User: How can an antibody grip a helical surface where exposed carboxylates and arginines surround a few hydrophobic side chains? The target is a DUF4351 domain-containing protein from Nocardia asteroides.

Target sequence: MSEPEALVTTADRLRAEGELRGRAEGEARGEVRGVVKTLLNQLRLKFGVVPEDVVETVRVADPDDLNRWAGQILTADTIEETLR

Starting antibody Fv: VH: DVQLQESGPSLVKPSQTLSLTCSVTGDSITSHLISWIRKFPGNRLEYMGYVFIADRTNYNPSLKSRISITRDTSKNQYYLDLNSVTTEDTATYYCANSLTDYWGQGTLVTVSA VL: DIVLTQSPATLSVTPGNSVSLSCRASQSVDNYLHWYQQKSHESPRLLIKYADELESGIPSRFRGRGRGTRFRLSINSVETEDFGMYFCQQKYELPFTFGGGTKLEIK

Computed backbone of the complex, before any changes:
Amino acid sequence: MSEPEALVTTADRLRAEGELRGRAEGEARGEVRGVVKTLLNQLRLKFGVVPEDVVETVRVADPDDLNRWAGQILTADTIEETLR
Amino acid sequence: DVQLQESGPSLVKPSQTLSLTCSVTGDSITSHLISWIRKFPGNRLEYMGYVFIADRTNYNPSLKSRISITRDTSKNQYYLDLNSVTTEDTATYYCANSLTDYWGQGTLVTVSA
Amino acid sequence: DIVLTQSPATLSVTPGNSVSLSCRASQSVDNYLHWYQQKSHESPRLLIKYADELESGIPSRFRGRGRGTRFRLSINSVETEDFGMYFCQQKYELPFTFGGGTKLEIK
């Protein structure tokens, strides 16, 4: 019964690697969605109603834009200025 | 309410650049996202891309680096440039707002020698 | 790219009867699916947004439902002005792809 460690196959290793990659990718997507939710919440708190086209654009934006906008909201006077 | 209207040539030769203008009237367009969509013969629709605040763009990867979408907010106009066209780019071209509840009338562009 | 498969390709109906059109996504698009009508020589017209929200000015005989990968557009008591093409579109992720369409025609 000690053979299980010795008999871990290439297929088992590849399967384990695939599961780790899948989890890492899922966590990255969840992190981006969390940033989207937070940014939209901040926009609503600071500026009130957020236009639907802004919501749509923020939701599909890449992480670099989201991070930059999250910083800009601290000093921006408008939604448009925030999203520059 | 917003009104959109496409304009440009109806015939373009292969290898040339297809250039279209979308003119927007009604509400201010400085905060609007404008999309370009085309409809091929056979009723297939393709989302081409958009331009948004601060001239941010996103393009369908299928168009690779052939596409450019720009705007001139002082004229309330949005521009589509599609480089190196072939007969497979023959389609009706539409512009639409971000929510796609307002579309232009569409303009048929034929690419033919 | 997310593929949207619409069925049937053509649907023949007698005015007054009801129909249901299908749109299936290759992966979940949550509720970010929209329905358009396009009649001959006209631009697409938004009917339903976010799977089940009726656009302003669209008759209540149109109804959308679904979430994830399976969506349907229902038209109760089809009227003669309803004939034409129907498209679904996902806006879950770029590029915002469309289905191949269903042609609704008079039987």
């Amino acid at each position: 019964m000690s053979e299980p460690e010795a008999l871990v196959t290439t297929a088992d290793r590849l399967r384990a690697e695939g599961e780790l990659r899948g989890r890492a990718e899922g966590e990255a997507r969840g992190e981006v969605r969390g940033v989207v939710k937070t940014l939209l919440n901040q926009l609503r708190l600071k500026f009130g109603v957020v236009p639907e086209d802004v919501v749509e654009t923020v939701r599909v934006a890449d992480p670099d834009d989201l991070n930059r906008w999250a910083g800009q909201i601290l000093t921006a006077d408008t939604i448009e200025e925030t999203l520059r | 309410d917003v009104q959109l209207q496409e304009s440009g040539p109806s015939l373009v030769k292969p290898s040339q650049t297809l250039s279209l203008t979308c003119s927007v009237t009604g509400d201010s367009i400085t905060s609007h996202l404008i999309s370009w969509i085309r409809k091929f013969p056979g009723n297939r629709l393709e989302y081409m891309g958009y331009v948004f605040i601060a001239d941010r763009t996103n393009y369908n990867p299928s168009l690779k680096s052939r596409i450019s979408i720009t705007r001139d907010t002082s004229k309330n106009q949005y521009y589509l440039d599609l480089n190196s066209v072939t007969t497979e780019d023959t389609a009706t071209y539409y512009c639409a707002n971000s929510l796609t509840d307002y579309w232009g009338q569409g303009t048929l562009v034929t690419v033919s020698a | 790219d997310i593929v949207l498969t619409q069925s049937p390709a053509t649907l023949s109906v007698t005015p007054g009867n009801s129909v249901s059109l299908s749109c299936r996504a290759s992966q979940s698009v949550d509720n970010y699916l929209h329905w358009y009508q396009q009649k001959s020589h006209e631009s697409p017209r938004l009917l339903i947004k976010y799977a089940d929200e009726l656009e302003s000015g669209i008759p209540s005989r149109f109804r959308g439902r679904g979430r994830g990968t399976r969506f349907r557009l229902s038209i109760n008591s089809v009227e003669t002005e309803d004939f034409g093409m129907y498209f679904c579109q996902q806006k879950y992720e770029l590029p915002f792809t469309f289905g191949g369409g269903t042609k609704l025609e008079i039987k």

Model: It has to pair charges while covering the nonpolar patches. With each chain numbered sequentially, heavy-chain Arg56 starts in a salt bridge with target Asp65, and light-chain Lys91 in one with target Glu56. Heavy-chain Phe52 rests on target Thr57 and Leu83, while light-chain Leu94 and Phe96 cover target Val60. All structures and outcomes here reflect how a predictive model sees the interface, not laboratory measurements.

User: What does heavy-chain Phe52→Tyr/Ile53→Pro with light-chain Phe96→Trp do?

Model: It is predicted to bind more weakly. The pose shifts: the tyrosine hydrogen-bonds to target Asp65 and the Asp62 backbone, the proline meets target Leu83 instead of Glu80, and the tryptophan stays on Val60. Light-chain Tyr50 loses its hydrogen bond to target Glu52, so the new bonds may come at a cost elsewhere.

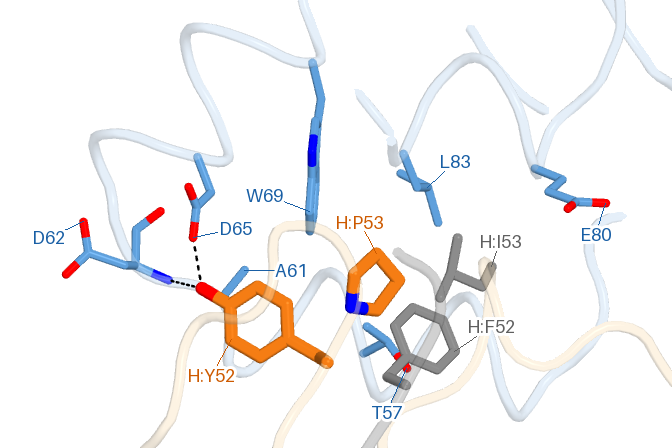
Heavy-chain Phe52→Tyr/Ile53→Pro, old side chains gray and new orange, with target Thr57, Asp65, Glu80 and Leu83 in blue. Throughout, dashed lines are the polar contacts of just the one model drawn; the description keeps to bonds found in a majority of the models.

User: And heavy-chain Leu99→His with light-chain Glu93→Gln?

Model: This pair is expected to hurt. Leucine touches target Glu52 and Asp53, whereas histidine keeps only Glu52, and the glutamine merely grazes target Arg59. Light-chain Lys49 also loses its salt bridge to target Glu52.

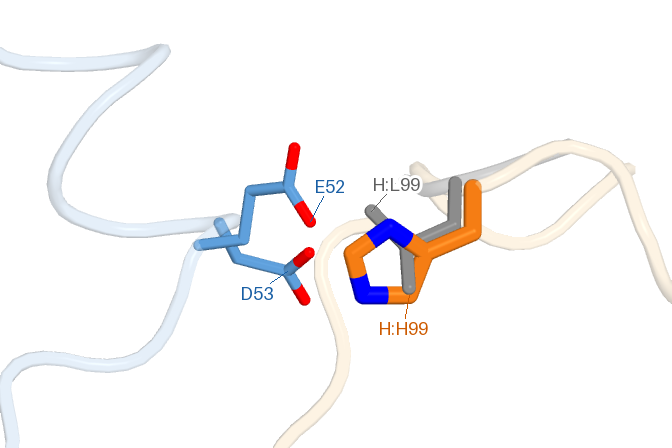
Heavy-chain Leu99→His beside target Glu52 and Asp53.

User: What about heavy-chain Phe52→Ser/Arg56→Glu?

Model: Much weaker binding is predicted, and the antibody cannot be placed reliably. Serine probably gives up the ring's packing, while glutamate would put a negative charge where arginine pairs with target Asp65.

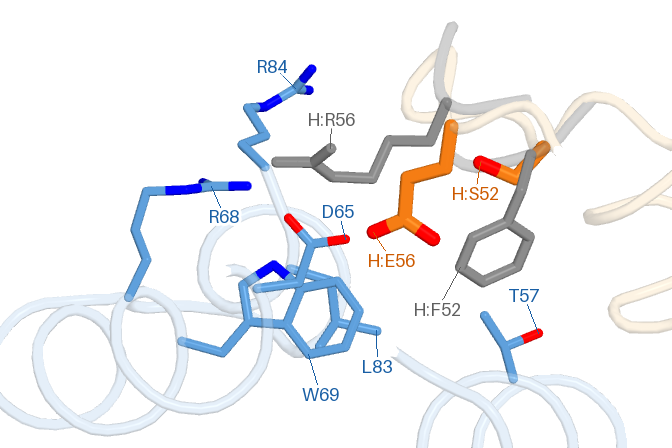
Heavy-chain Phe52→Ser/Arg56→Glu near target Thr57, Asp65, Arg68 and Leu83.

User: How does heavy-chain Ile53→Leu with light-chain Lys91→Gln/Glu93→Gln fare?

Model: It is expected to hurt badly, leaving no trustworthy pose. Neutral glutamine cannot reproduce the lysine's salt bridge to target Glu56, a plausible cause, though reshaping the isoleucine against target Glu80 may also matter.

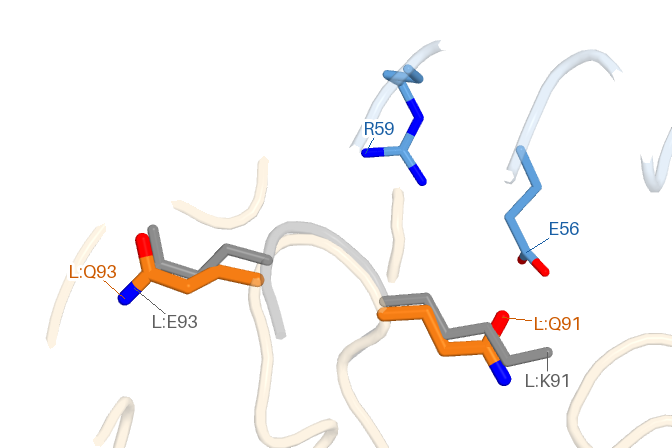
Light-chain Lys91→Gln/Glu93→Gln with target Glu56 and Arg59.

User: And heavy-chain Phe52→Pro with light-chain Tyr50→Leu/Tyr92→Arg?

Model: This variant is predicted to bind far more weakly, and its contacts are uncertain. All the replacements remove aromatic rings, including tyrosines that hydrogen-bond to target Glu52 and Arg33. The new arginine could also be repelled by target Arg33 and Arg59.

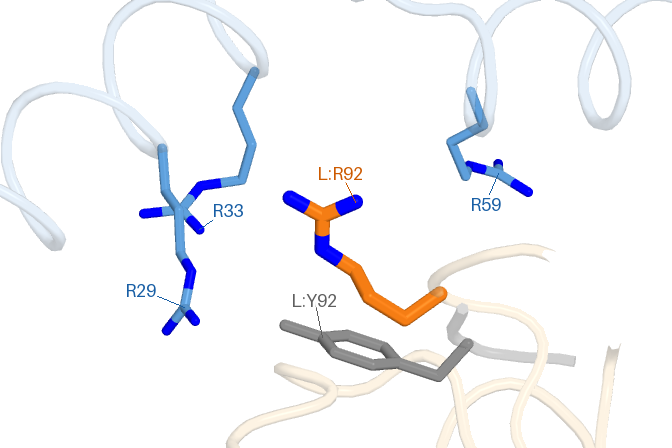
Light-chain Tyr92→Arg among target Arg29, Arg33 and Arg59.

User: What happens with heavy-chain Leu99→Asn and light-chain Tyr92→Trp?

Model: Predicted binding is about unchanged, so the baseline stays. In a shifted pose, asparagine only brushes target Glu52. Tryptophan trades the hydrogen bond to target Arg33 for packing and keeps the backbone bond to Arg59, suggesting that the tyrosine's hydroxyl is dispensable.

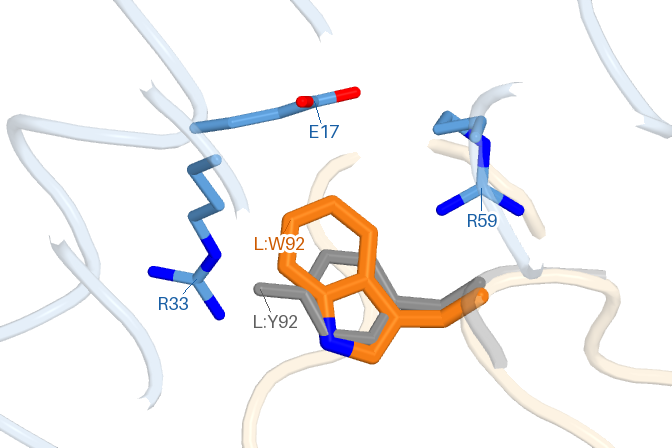
Light-chain Tyr92→Trp with target Glu17, Arg33 and Arg59.

User: What of heavy-chain Ser31→Val with light-chain Tyr32→Lys/Tyr50→Phe?

Model: These are expected to hurt greatly, with no dependable placement. Lysine would bring positive charge to where tyrosine lies against target Arg59, and phenylalanine lacks the hydroxyl for bonding to target Glu52. The serine has little contact to lose.

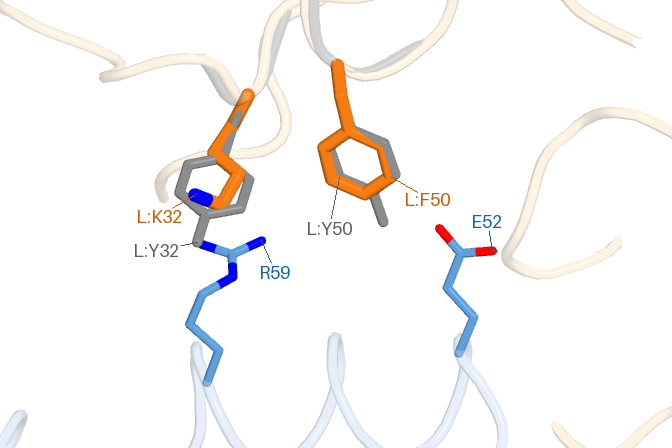
Light-chain Tyr32→Lys/Tyr50→Phe beside target Glu52 and Arg59.

User: And heavy-chain Ser31→Asn with light-chain Lys91→Tyr?

Model: The prediction is weaker binding. Tyrosine keeps the backbone hydrogen bond to target Arg59 but only leans against Glu56, without a salt bridge. Since the asparagine remains peripheral, the lost charge pair is the likelier cause.

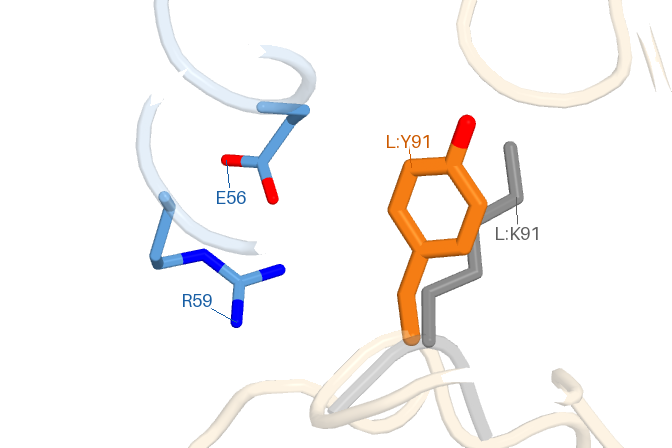
Light-chain Lys91→Tyr with target Glu56 and Arg59.

User: How about heavy-chain Ala54→Gln with light-chain Lys91→Asn/Leu94→Phe?

Model: It is predicted to bind much more weakly, and no clear pose emerges. The charge facing target Glu56 disappears again, and the larger side chains may crowd target Arg84 and Val60, where the alanine and leucine sit.

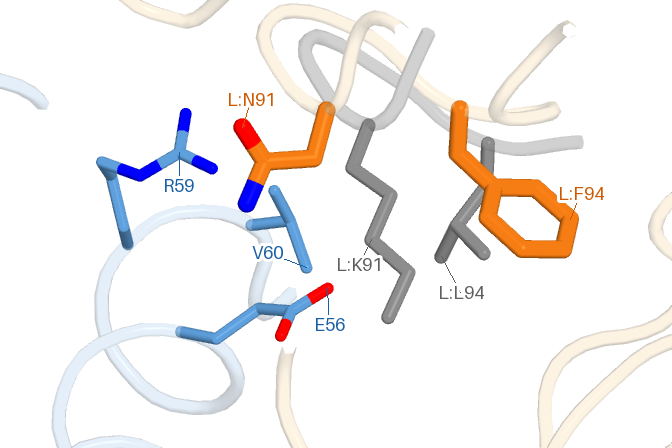
Light-chain Lys91→Asn/Leu94→Phe near target Glu56, Arg59 and Val60.

User: What does heavy-chain Ile29→Ser/Leu99→His do?

Model: It is expected to help, and becomes the baseline. Histidine lies against target Glu52 and Glu56 rather than Glu52 and Asp53, and its polar ring may suit that acidic patch. Heavy-chain Leu33 gains target Asp53, and heavy-chain Phe52 moves from target Leu83 to Asp53 and Val54. Yet the earlier histidine variant shares those neighboring shifts, so they do not explain the gain. The serine has no steady target contact and might act through loop shape.

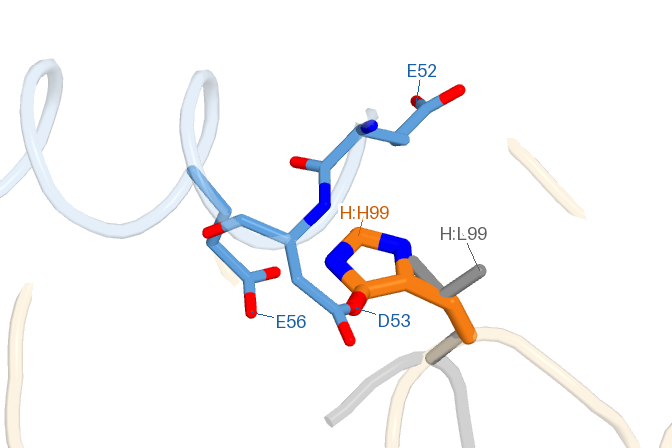
Heavy-chain Leu99→His with target Glu52, Asp53 and Glu56.

User: From there, what about heavy-chain Phe52→Pro/Arg56→Tyr with light-chain Phe96→Leu?

Model: Far weaker binding is predicted, without a reliable structure. The replacements remove the charge paired with target Asp65 and the rings covering target Val54, Thr57 and Val60, probably loosening several anchors together.

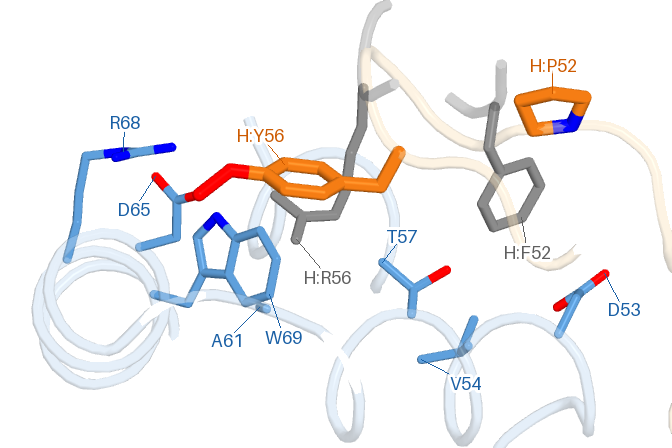
Heavy-chain Phe52→Pro/Arg56→Tyr near target Val54, Thr57, Asp65 and Trp69.

User: And heavy-chain Ala54→Ser/His99→Val with light-chain Lys91→Gln?

Model: This combination is expected to hurt severely. Its pose is unresolved, but both the histidine and the lysine contact target Glu56 in the baseline, so that carboxylate may be left poorly partnered.

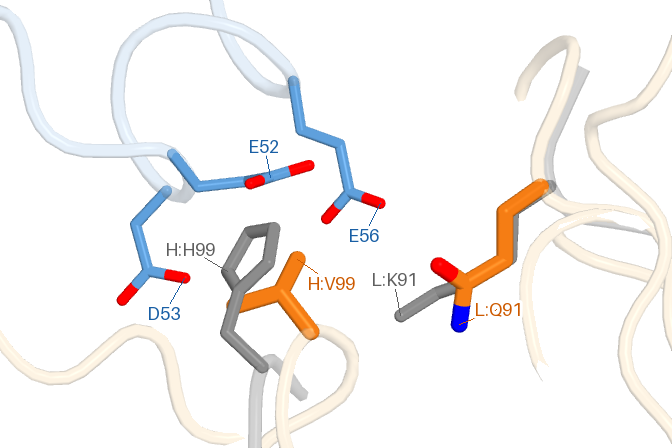
Heavy-chain His99→Val and light-chain Lys91→Gln with target Glu52, Asp53 and Glu56.

User: What about heavy-chain Ser31→Val with light-chain Glu93→Gln/Phe96→Trp?

Model: This variant is predicted to bind more tightly and is carried forward as the baseline. Tryptophan covers the same target Glu56 and Val60, perhaps more fully. Glutamine gives up a salt bridge to target Arg29, and valine only skims Asp53. Next door, heavy-chain His32 gains packing with target Pro51 and hydrogen bonds to Asp53. Each replacement also appears in an unfavorable variant, so context seems important and none earns sole credit.

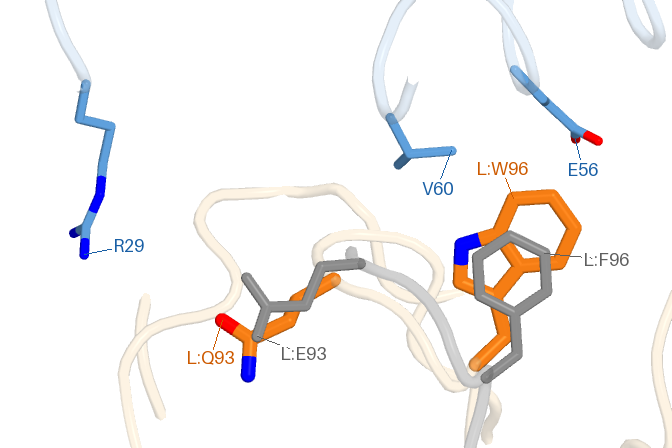
Light-chain Glu93→Gln/Phe96→Trp with target Arg29, Glu56 and Val60.

User: How does heavy-chain Phe52→Val/Ser98→Ala/His99→Trp compare?

Model: It is expected to hurt sharply, leaving the placement uncertain. Alanine cannot make serine's hydrogen bond to target Glu56, and valine offers less surface than phenylalanine. Tryptophan may be too bulky where histidine now fits against target Pro51 and Asp53 and bonds to the Glu52 backbone.

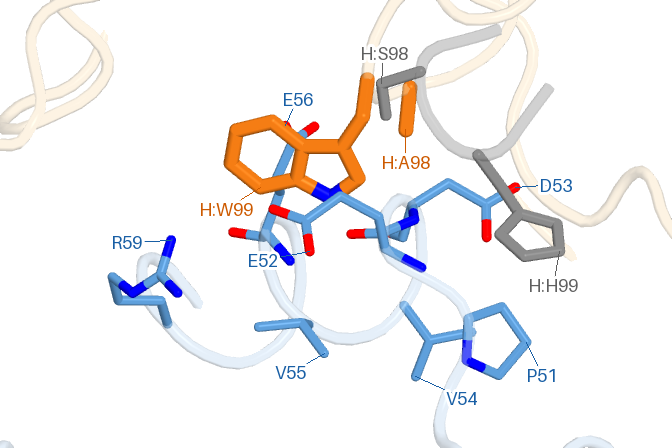
Heavy-chain Ser98→Ala/His99→Trp near target Pro51, Glu52, Asp53 and Glu56.

User: And heavy-chain Ile53→Leu with light-chain Leu94→Gly?

Model: It is predicted to bind far more weakly, with no settled pose. Glycine leaves no side chain to cover target Val60 and may loosen the loop. Leucine's different branching could also disturb the isoleucine's fit against target Glu80 and Leu83.

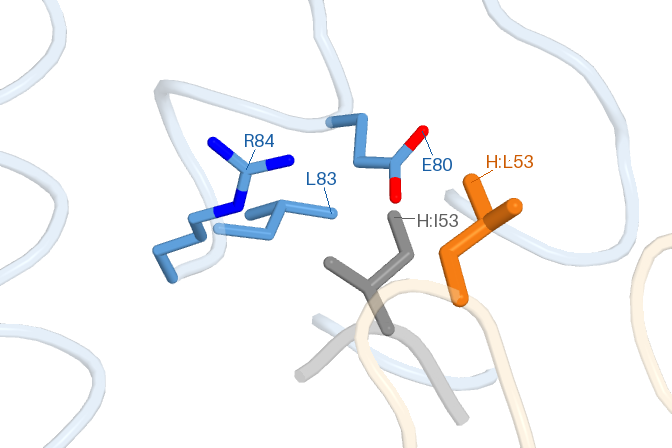
Heavy-chain Ile53→Leu beside target Glu80, Leu83 and Arg84.

User: What about heavy-chain Thr100→Phe with light-chain Tyr32→Lys/Leu94→Gly?

Model: Much weaker binding is expected, and the new contacts cannot be trusted. Lost packing on target Val60 and a positive charge beside target Arg59 are plausible causes. The threonine has no steady target contact, so its replacement is hard to interpret.

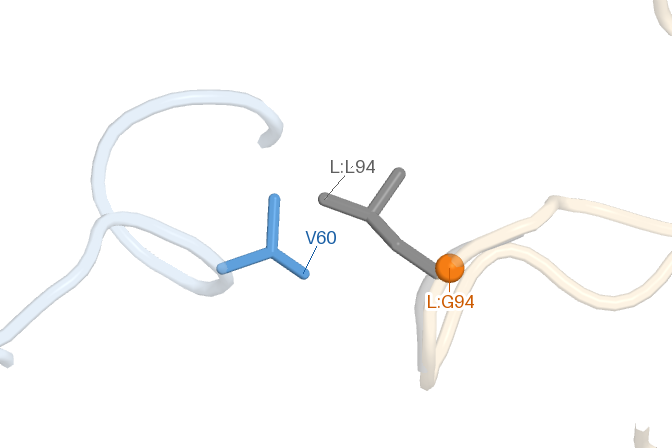
Light-chain Leu94→Gly beside target Val60.

User: Which design comes out best overall?

Model: The one carrying heavy-chain Ile29→Ser/Ser31→Val/Leu99→His and light-chain Glu93→Gln/Phe96→Trp. It is predicted to bind far more tightly than the start, with moderate confidence in its interface.

Its sequence: VH: DVQLQESGPSLVKPSQTLSLTCSVTGDSSTVHLISWIRKFPGNRLEYMGYVFIADRTNYNPSLKSRISITRDTSKNQYYLDLNSVTTEDTATYYCANSHTDYWGQGTLVTVSA VL: DIVLTQSPATLSVTPGNSVSLSCRASQSVDNYLHWYQQKSHESPRLLIKYADELESGIPSRFRGRGRGTRFRLSINSVETEDFGMYFCQQKYQLPWTFGGGTKLEIK

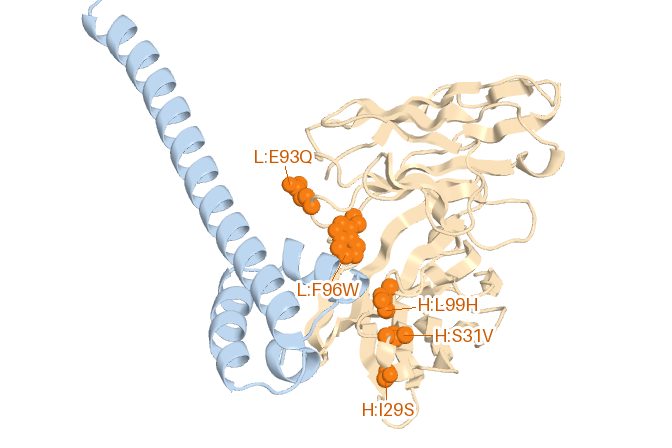
The final complex, target pale blue and antibody pale orange, with side chains that differ from the start as orange spheres.

User: What does this target want from a binder?

Model: The predictions favor positive partners for its acids: light-chain Lys91 for target Glu56, and heavy-chain Arg56 for target Asp65. They also favor hydrogen-bonding side chains along target Glu52, Asp53 and Glu56, supplied by heavy-chain His32, Asn97, Ser98 and His99 and light-chain Tyr50. Aromatic and hydrophobic groups complete the fit: heavy-chain Phe52 and Ile53 around target Leu83, light-chain Leu94 and Trp96 over target Val60, and light-chain Tyr32 against target Arg59.

They disfavor removing those two salt bridges, shrinking the packing residues, putting proline or glycine at these contacts, and adding positive charge beside target arginines. Because every variant combines replacements, each preference at a single position remains an inference.